# Side-chain replacements in a nanobody designed against a Nocardia HypC/HybG/HupF chaperone

The target was a HypC/HybG/HupF family hydrogenase formation chaperone from an unclassified Nocardia.

Target sequence: MCLGIPGRVLDILDGYHDQIALIDVSGEQRKVNIGLLGDDPARPGDWVIIHMGFVVEKTDEAGAAAVLDGLRLLQRGDQL

Starting nanobody, numbered sequentially along the chain: QVQLQESGGGLVQAGGSLRLSCAASGSTSIIRIMGWYRQAPGKEREFVAAINRAGNAIYADSVKGRFTISRDNAKNTVYLQMNSLKPEDTAVYYCAVFVRVGGWEVYWGQGTQVTVSS

Structure prediction before any mutation:
């Protein structure tokens, strides 16, 4: 099971009742469902964690960096 | 640990309805999100629907308007009401629960077969 994937919300897409956001994931833009956040919706500029195809929680820059650092450590373990 | 037991699958004619259930037992207080995925032969597992503890639900585009997810928090059970079934809905349906223990973890059921005949 992979770790959650951090991303940054770029925009909330029209035509989806605010259920779909455009999210930057390591430089690539992806459409991701944010509807499970309910009363605490994601906004442009927010950091989020994506797991199994949808946003599971909001985070902050530090939380996103911590997840990204964990992914990099796993990759570096393979390169020695 | 969390154990999942699915039920409600079967054979149904196109246009028919089925209701899937998945009961969770064990360490159920840590369950945040419950959902359904499906896998047809020769295809990748795909998202169907998910629901949080507050009742906020999301759906794959292919099932919106036909499927309804709900949950009973007291029973730790998630349901999938499937109406207007199509042959394309034929798949093994898997219950999934998402728990937050430090990080996110996912537990899966064994799957229940849904077959929609034309």

All structures and binding effects reported here were computed, not measured.

## 1. I33L

I33L, in the binder's CDR1, was predicted to weaken binding. Ile33 had rested against target Leu36, Phe54 and Val56, whereas the leucine mutant could not be placed reliably on the target. The two side chains are equal in size, so this hydrophobic patch may be sensitive to where the chain branches. The starting design remained the running best.

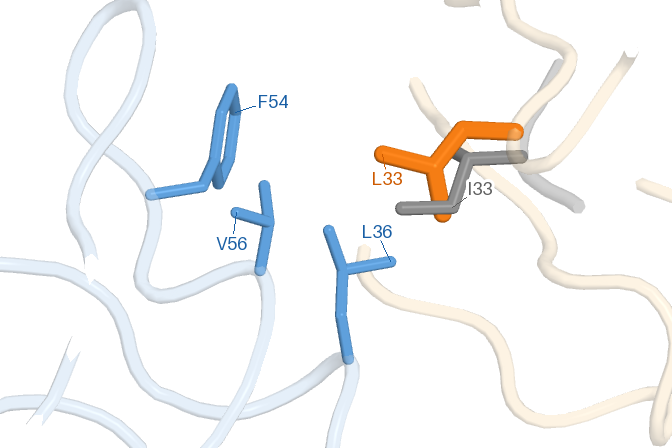
The I33L replacement beside target Leu36, Phe54 and Val56, with the old side chain gray, the new one orange and target residues blue, as in all close-ups. Each close-up shows one of several predicted models, with close polar atoms joined by dashes; the text goes by what most predictions agree on, which may be fewer bonds.

## 2. V106D

Computed binding went up with V106D, in CDR3. Val106 had only grazed target His51 and Met52, but aspartate lay against His51 and formed a hydrogen bond with it. Binder Arg100 also settled closer to target Glu57. A carboxylate is a natural partner for a histidine ring, which probably contributed to the gain. This mutant became the running best.

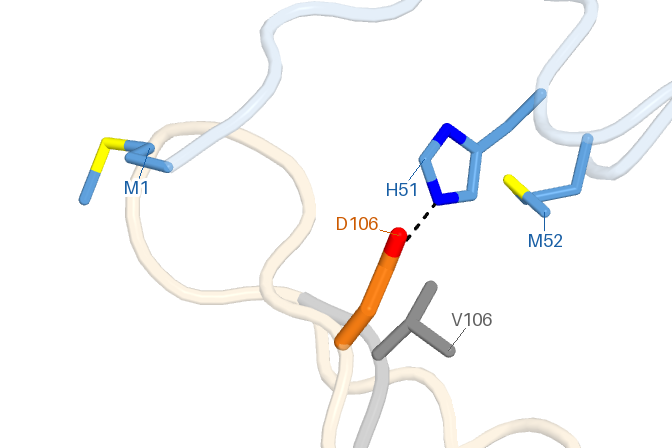
V106D with target Met1, His51 and Met52.

## 3. R100N

R100N, also in CDR3, was predicted to destabilize the complex severely. Arg100 had formed a salt bridge with target Glu57, and without it no dependable binding mode emerged. Asparagine is shorter and uncharged, so the loss of that ion pair was the likely cause. Arginine was retained.

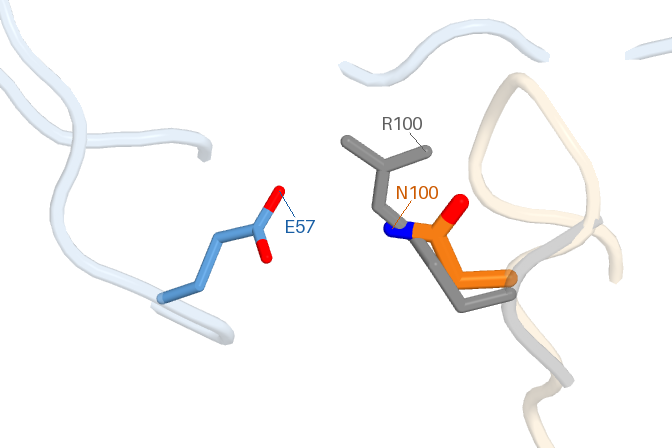
R100N with target Glu57.

## 4. D106P

The D106P mutant ranked far worse than the running best, and its position on the target was uncertain. Proline cannot reproduce the hydrogen bond from binder Asp106 to target His51. Valine had also lacked that bond yet still gave a defined complex, so proline's rigid backbone may additionally have distorted CDR3. Asp106 stayed.

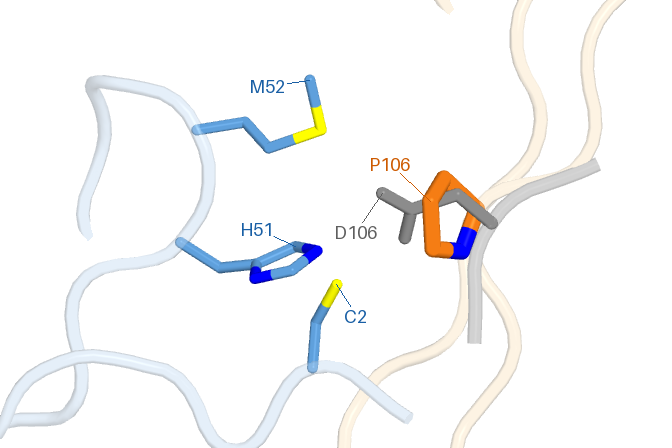
D106P with target Cys2, His51 and Met52.

## 5. G103M

G103M, in CDR3, was predicted to be harmless but brought no clear benefit. Gly103 had lain at the edge of target Met1, Cys2 and Leu3, and methionine made a fuller contact with Leu3. However, binder Trp104 lost its backbone hydrogen bond with target Cys2, and binder Asp106 lost its bond to target His51. These changes may have offset the new hydrophobic contact. Glycine was kept.

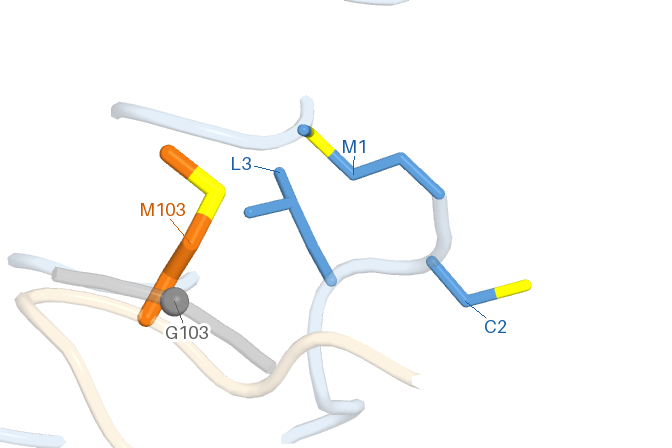
G103M with target Met1, Cys2 and Leu3.

## 6. F98S/R100K

Together, the CDR3 replacements F98S/R100K were predicted to strengthen binding. Phe98 had pressed against target His51, Met52 and Phe54, while serine only skimmed the first two. Lys100 preserved the salt bridge to target Glu57. Elsewhere, binder Asp106 gained contact with target Met52, but the hydrogen bonds from binder Tyr37 to the Met52 backbone and from binder Trp104 to Glu57 disappeared.

These contacts did not readily explain the gain, and neither replacement could be credited alone. The double mutant became the running best.

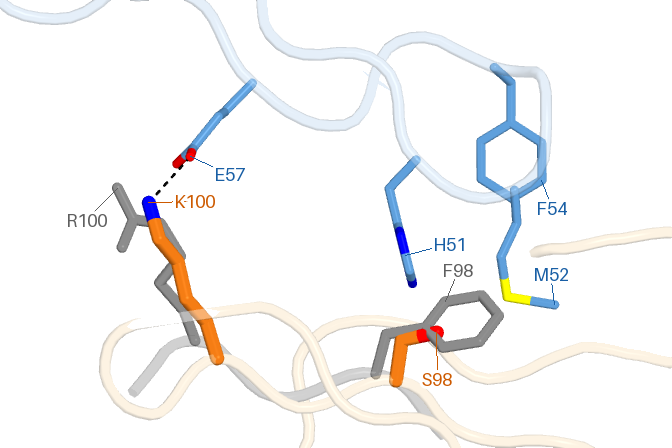
F98S/R100K with target His51, Met52, Phe54 and Glu57.

## 7. N52L

Computed binding fell sharply with N52L, in CDR2. Asn52 had formed a hydrogen bond with the backbone of target Leu36, and the mutant yielded no trustworthy complex. A leucine side chain cannot make that bond and may have left a polar backbone group covered but unpaired. The replacement was dropped.

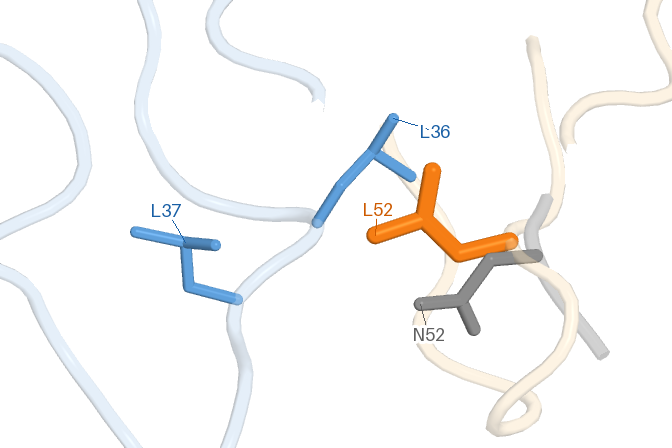
N52L, laid onto the earlier design's pose, with target Leu36 and Leu37.

## 8. A57Q

A57Q, in CDR2, left computed binding about the same. Ala57 had brushed target Leu36, and glutamine made similarly faint contact with Leu36 and Gln19, while binder Asn52 moved against Leu36. The position appeared peripheral enough to accept a longer polar side chain without profiting from it. The running best was unchanged.

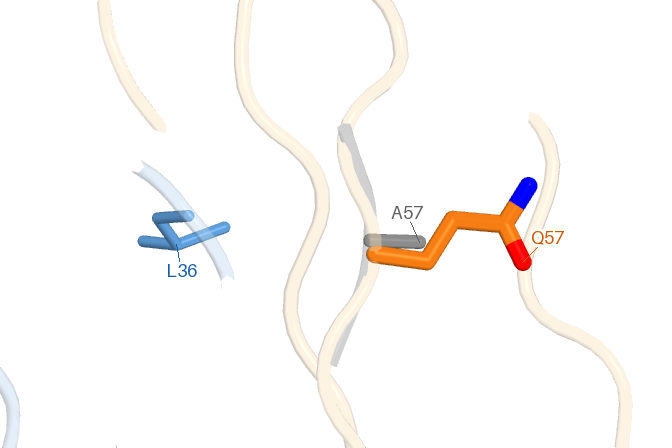
A57Q with target Leu36.

## 9. N56Q/W104H

N56Q/W104H, spanning CDR2 and CDR3, was predicted to be very harmful. Binder Asn56 had hydrogen-bonded to the target's Leu36 backbone and contacted Leu36 and Gly38. Binder Trp104 had covered target His51, Val56 and Glu57 while pairing its backbone with that of Cys2.

The mutant could not be docked with confidence. Glutamine's extra length could have misplaced the amide, and histidine offers much less surface than tryptophan, but the effects could not be separated. Neither replacement was kept.

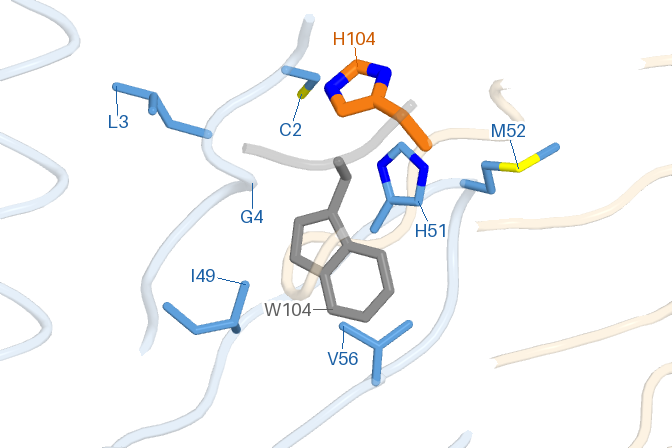
W104H, laid onto the earlier design's pose, with target Cys2, Leu3, Gly4, Ile49, His51, Met52 and Val56.

## 10. I58V

The CDR2 mutant I58V ranked worse than the running best. Ile58 had spanned target Asn33, Gly35, Leu36 and Phe54, and valine, one carbon smaller, no longer reached Phe54. Binder Trp104 also drew away from target Glu57, although binder Asn52 gained contact with Leu36. Isoleucine's reach toward the aromatic ring appeared to matter, and it was retained.

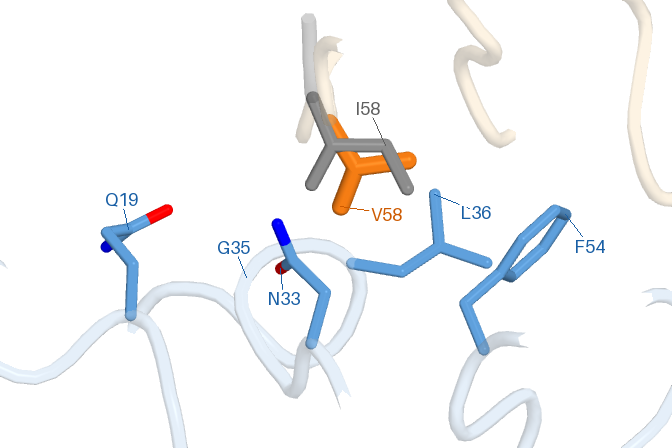
I58V with target Gln19, Asn33, Gly35, Leu36 and Phe54.

## 11. N56S

N56S was predicted to weaken binding. Serine lost the hydrogen bond from binder Asn56 to the target's Leu36 backbone and only loosely approached Gly35, Leu36 and Gly38. Although polar, it was probably too short to do the asparagine's job. Asn56 stayed.

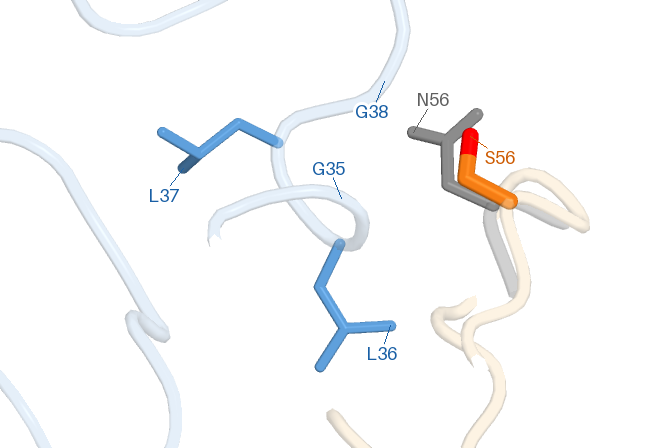
N56S with target Gly35, Leu36, Leu37 and Gly38.

## 12. G103R

Computed binding went down with G103R. Arginine lay against target Met1 and Leu3, which glycine had scarcely reached, so the added contact did not account for the result. Since methionine had been tolerated here, a positive charge beside the target's hydrophobic N-terminal residues was a more plausible cause than bulk alone. The mutant was set aside.

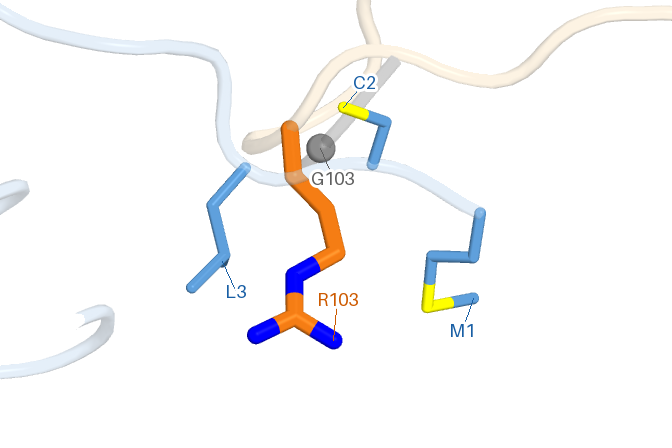
G103R with target Met1, Cys2 and Leu3.

## 13. I58S

I58S was predicted to destabilize the complex. Serine formed a hydrogen bond with target Asn33 and stayed against Gly35, but gave up isoleucine's contacts with Leu36 and Phe54. As with valine, shortening the side chain was unfavorable, and the new polar bond apparently did not repay the lost hydrophobic surface. Ile58 was kept.

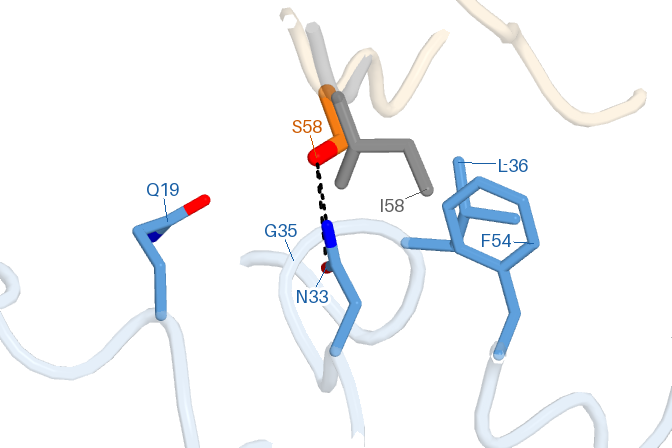
I58S with target Gln19, Asn33, Gly35, Leu36 and Phe54.

## 14. A57P/G103S

A57P/G103S ranked far worse than the running best and gave no well-defined complex. Binder Ala57 had made only light contact with target Leu36, as had binder Gly103 with the target's N-terminus, so lost contacts explained little. Proline may have strained CDR2 between Asn56 and Ile58, or serine may have restricted CDR3, but neither was tested alone. Both were discarded.

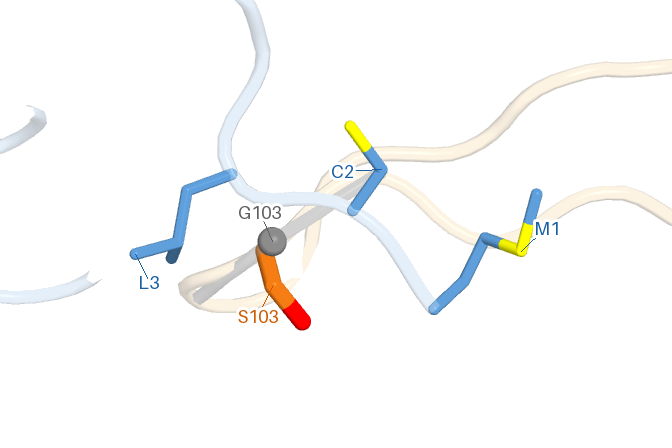
G103S with target Met1, Cys2 and Leu3.

## 15. E105D

The CDR3 replacement E105D was predicted to be essentially neutral. Glutamate and aspartate both rested against target Met1 and carry the same charge, suggesting that the exact length mattered little. The running best kept Glu105.

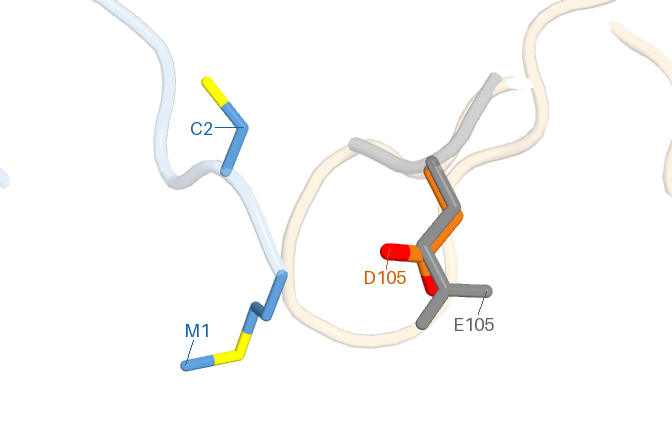
E105D with target Met1 and Cys2.

## 16. N52K

N52K was predicted to be harmful, though less so than leucine at the same position. Lysine kept a hydrogen bond to the target's Leu36 backbone and added nonpolar contact with that residue, so the contacts alone did not explain the decline. A long, flexible, charged donor may be costlier to hold in place than a compact amide. Asn52 was retained.

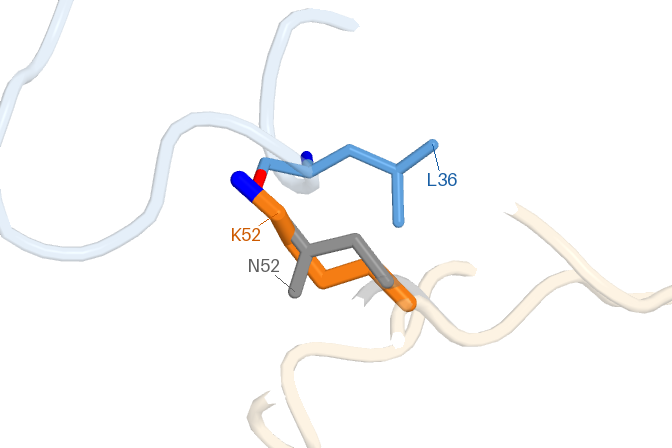
N52K with target Leu36.

## 17. S98R

Computed binding dropped steeply with S98R. Ser98 had sat just within reach of target His51 and Met52, whereas the arginine mutant had no reliable placement. Phenylalanine had fitted here earlier, so arginine's length and charge were likelier problems than simple bulk. The replacement was not carried forward.

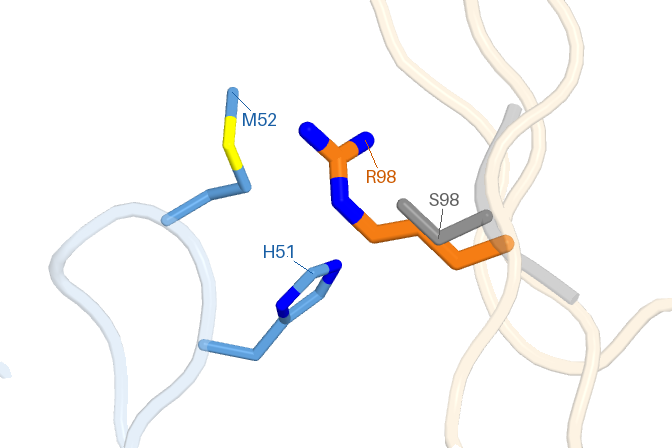
S98R with target His51 and Met52.

## 18. I33V/G103K

I33V/G103K was predicted to weaken binding greatly, and the arrangement of the complex became uncertain. Valine would shorten the binder side chain that had met target Leu36 and Val56, while lysine would put a positive charge near target Met1 and Leu3. Both positions had already responded poorly to related replacements, so either could have been responsible. The running best stood.

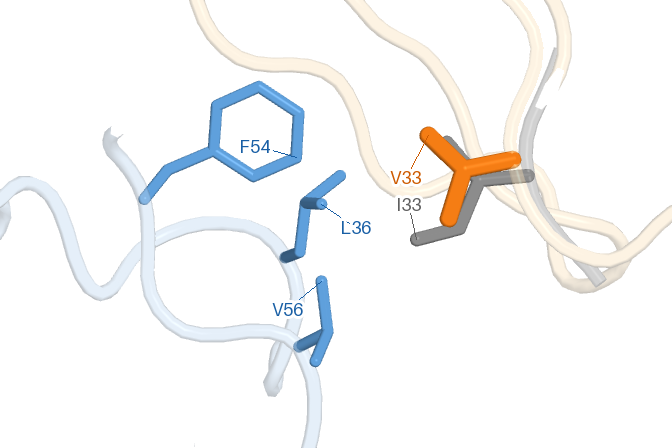
I33V with target Leu36, Phe54 and Val56.

## 19. S98H

S98H was predicted to strengthen binding substantially. Histidine rested against target Met52, which serine had only skimmed. Binder Trp104 regained its hydrogen bond to target Glu57, while binder Asp106 lost contact with Met52. A compact, mostly uncharged ring may have filled the space that serine left without the penalty seen for arginine. This mutant became the running best.

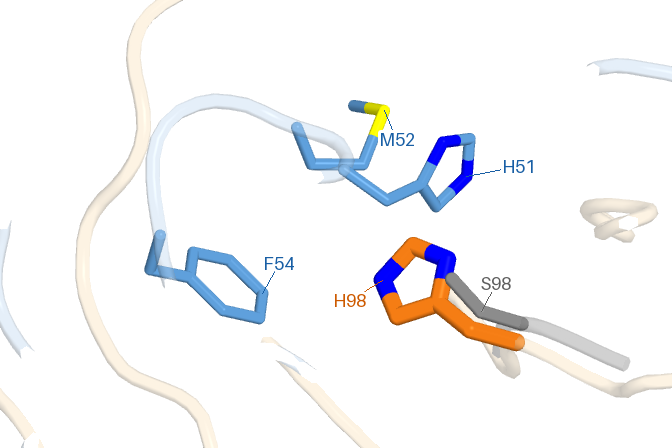
S98H with target His51, Met52 and Phe54.

## Final design

The best design overall carried F98H/R100K/V106D, all in CDR3. It ranked far better than the starting nanobody, and its interface was predicted with moderate confidence.

Final sequence: QVQLQESGGGLVQAGGSLRLSCAASGSTSIIRIMGWYRQAPGKEREFVAAINRAGNAIYADSVKGRFTISRDNAKNTVYLQMNSLKPEDTAVYYCAVHVKVGGWEDYWGQGTQVTVSS

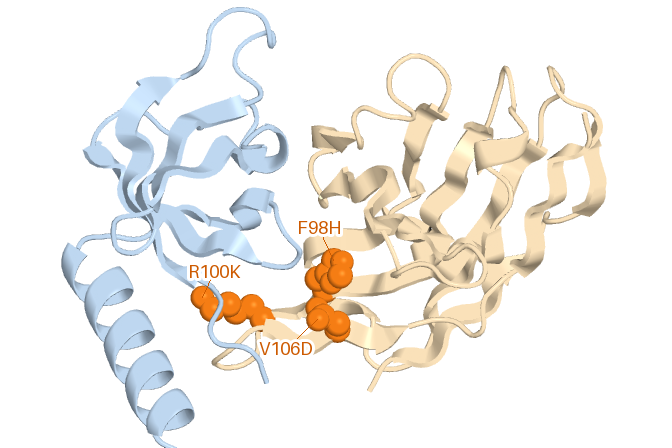
The whole final complex, with the target pale blue, the binder pale orange and the side chains that differ from the start shown as orange spheres.

## What the predictions favor for this target

Around target Leu36, the predictions favored isoleucine at binder positions 33 and 58, reaching target Val56 and Phe54 respectively, and asparagine at positions 52 and 56 to hydrogen-bond with the Leu36 backbone. Every replacement tested alone at these positions ranked worse. Binder Phe47 and Ala50 also covered target Phe54, and binder Tyr37 and Trp108 met target Met52, but these were never varied.

In CDR3, the predictions favored histidine at 98 against target Met52, a positive side chain at 100 for Glu57, and aspartate at 106 for His51. Binder Trp104 linked target Cys2, His51, Val56 and Glu57, although it was never replaced alone. Binder Gln57, Met103 and Asp105 were tolerated without gain. The computed results argued against shortening binder Ile58 or Asn56, removing the charge at 100, placing arginine at 98 or 103, and introducing proline at 106 or, less certainly, at 57.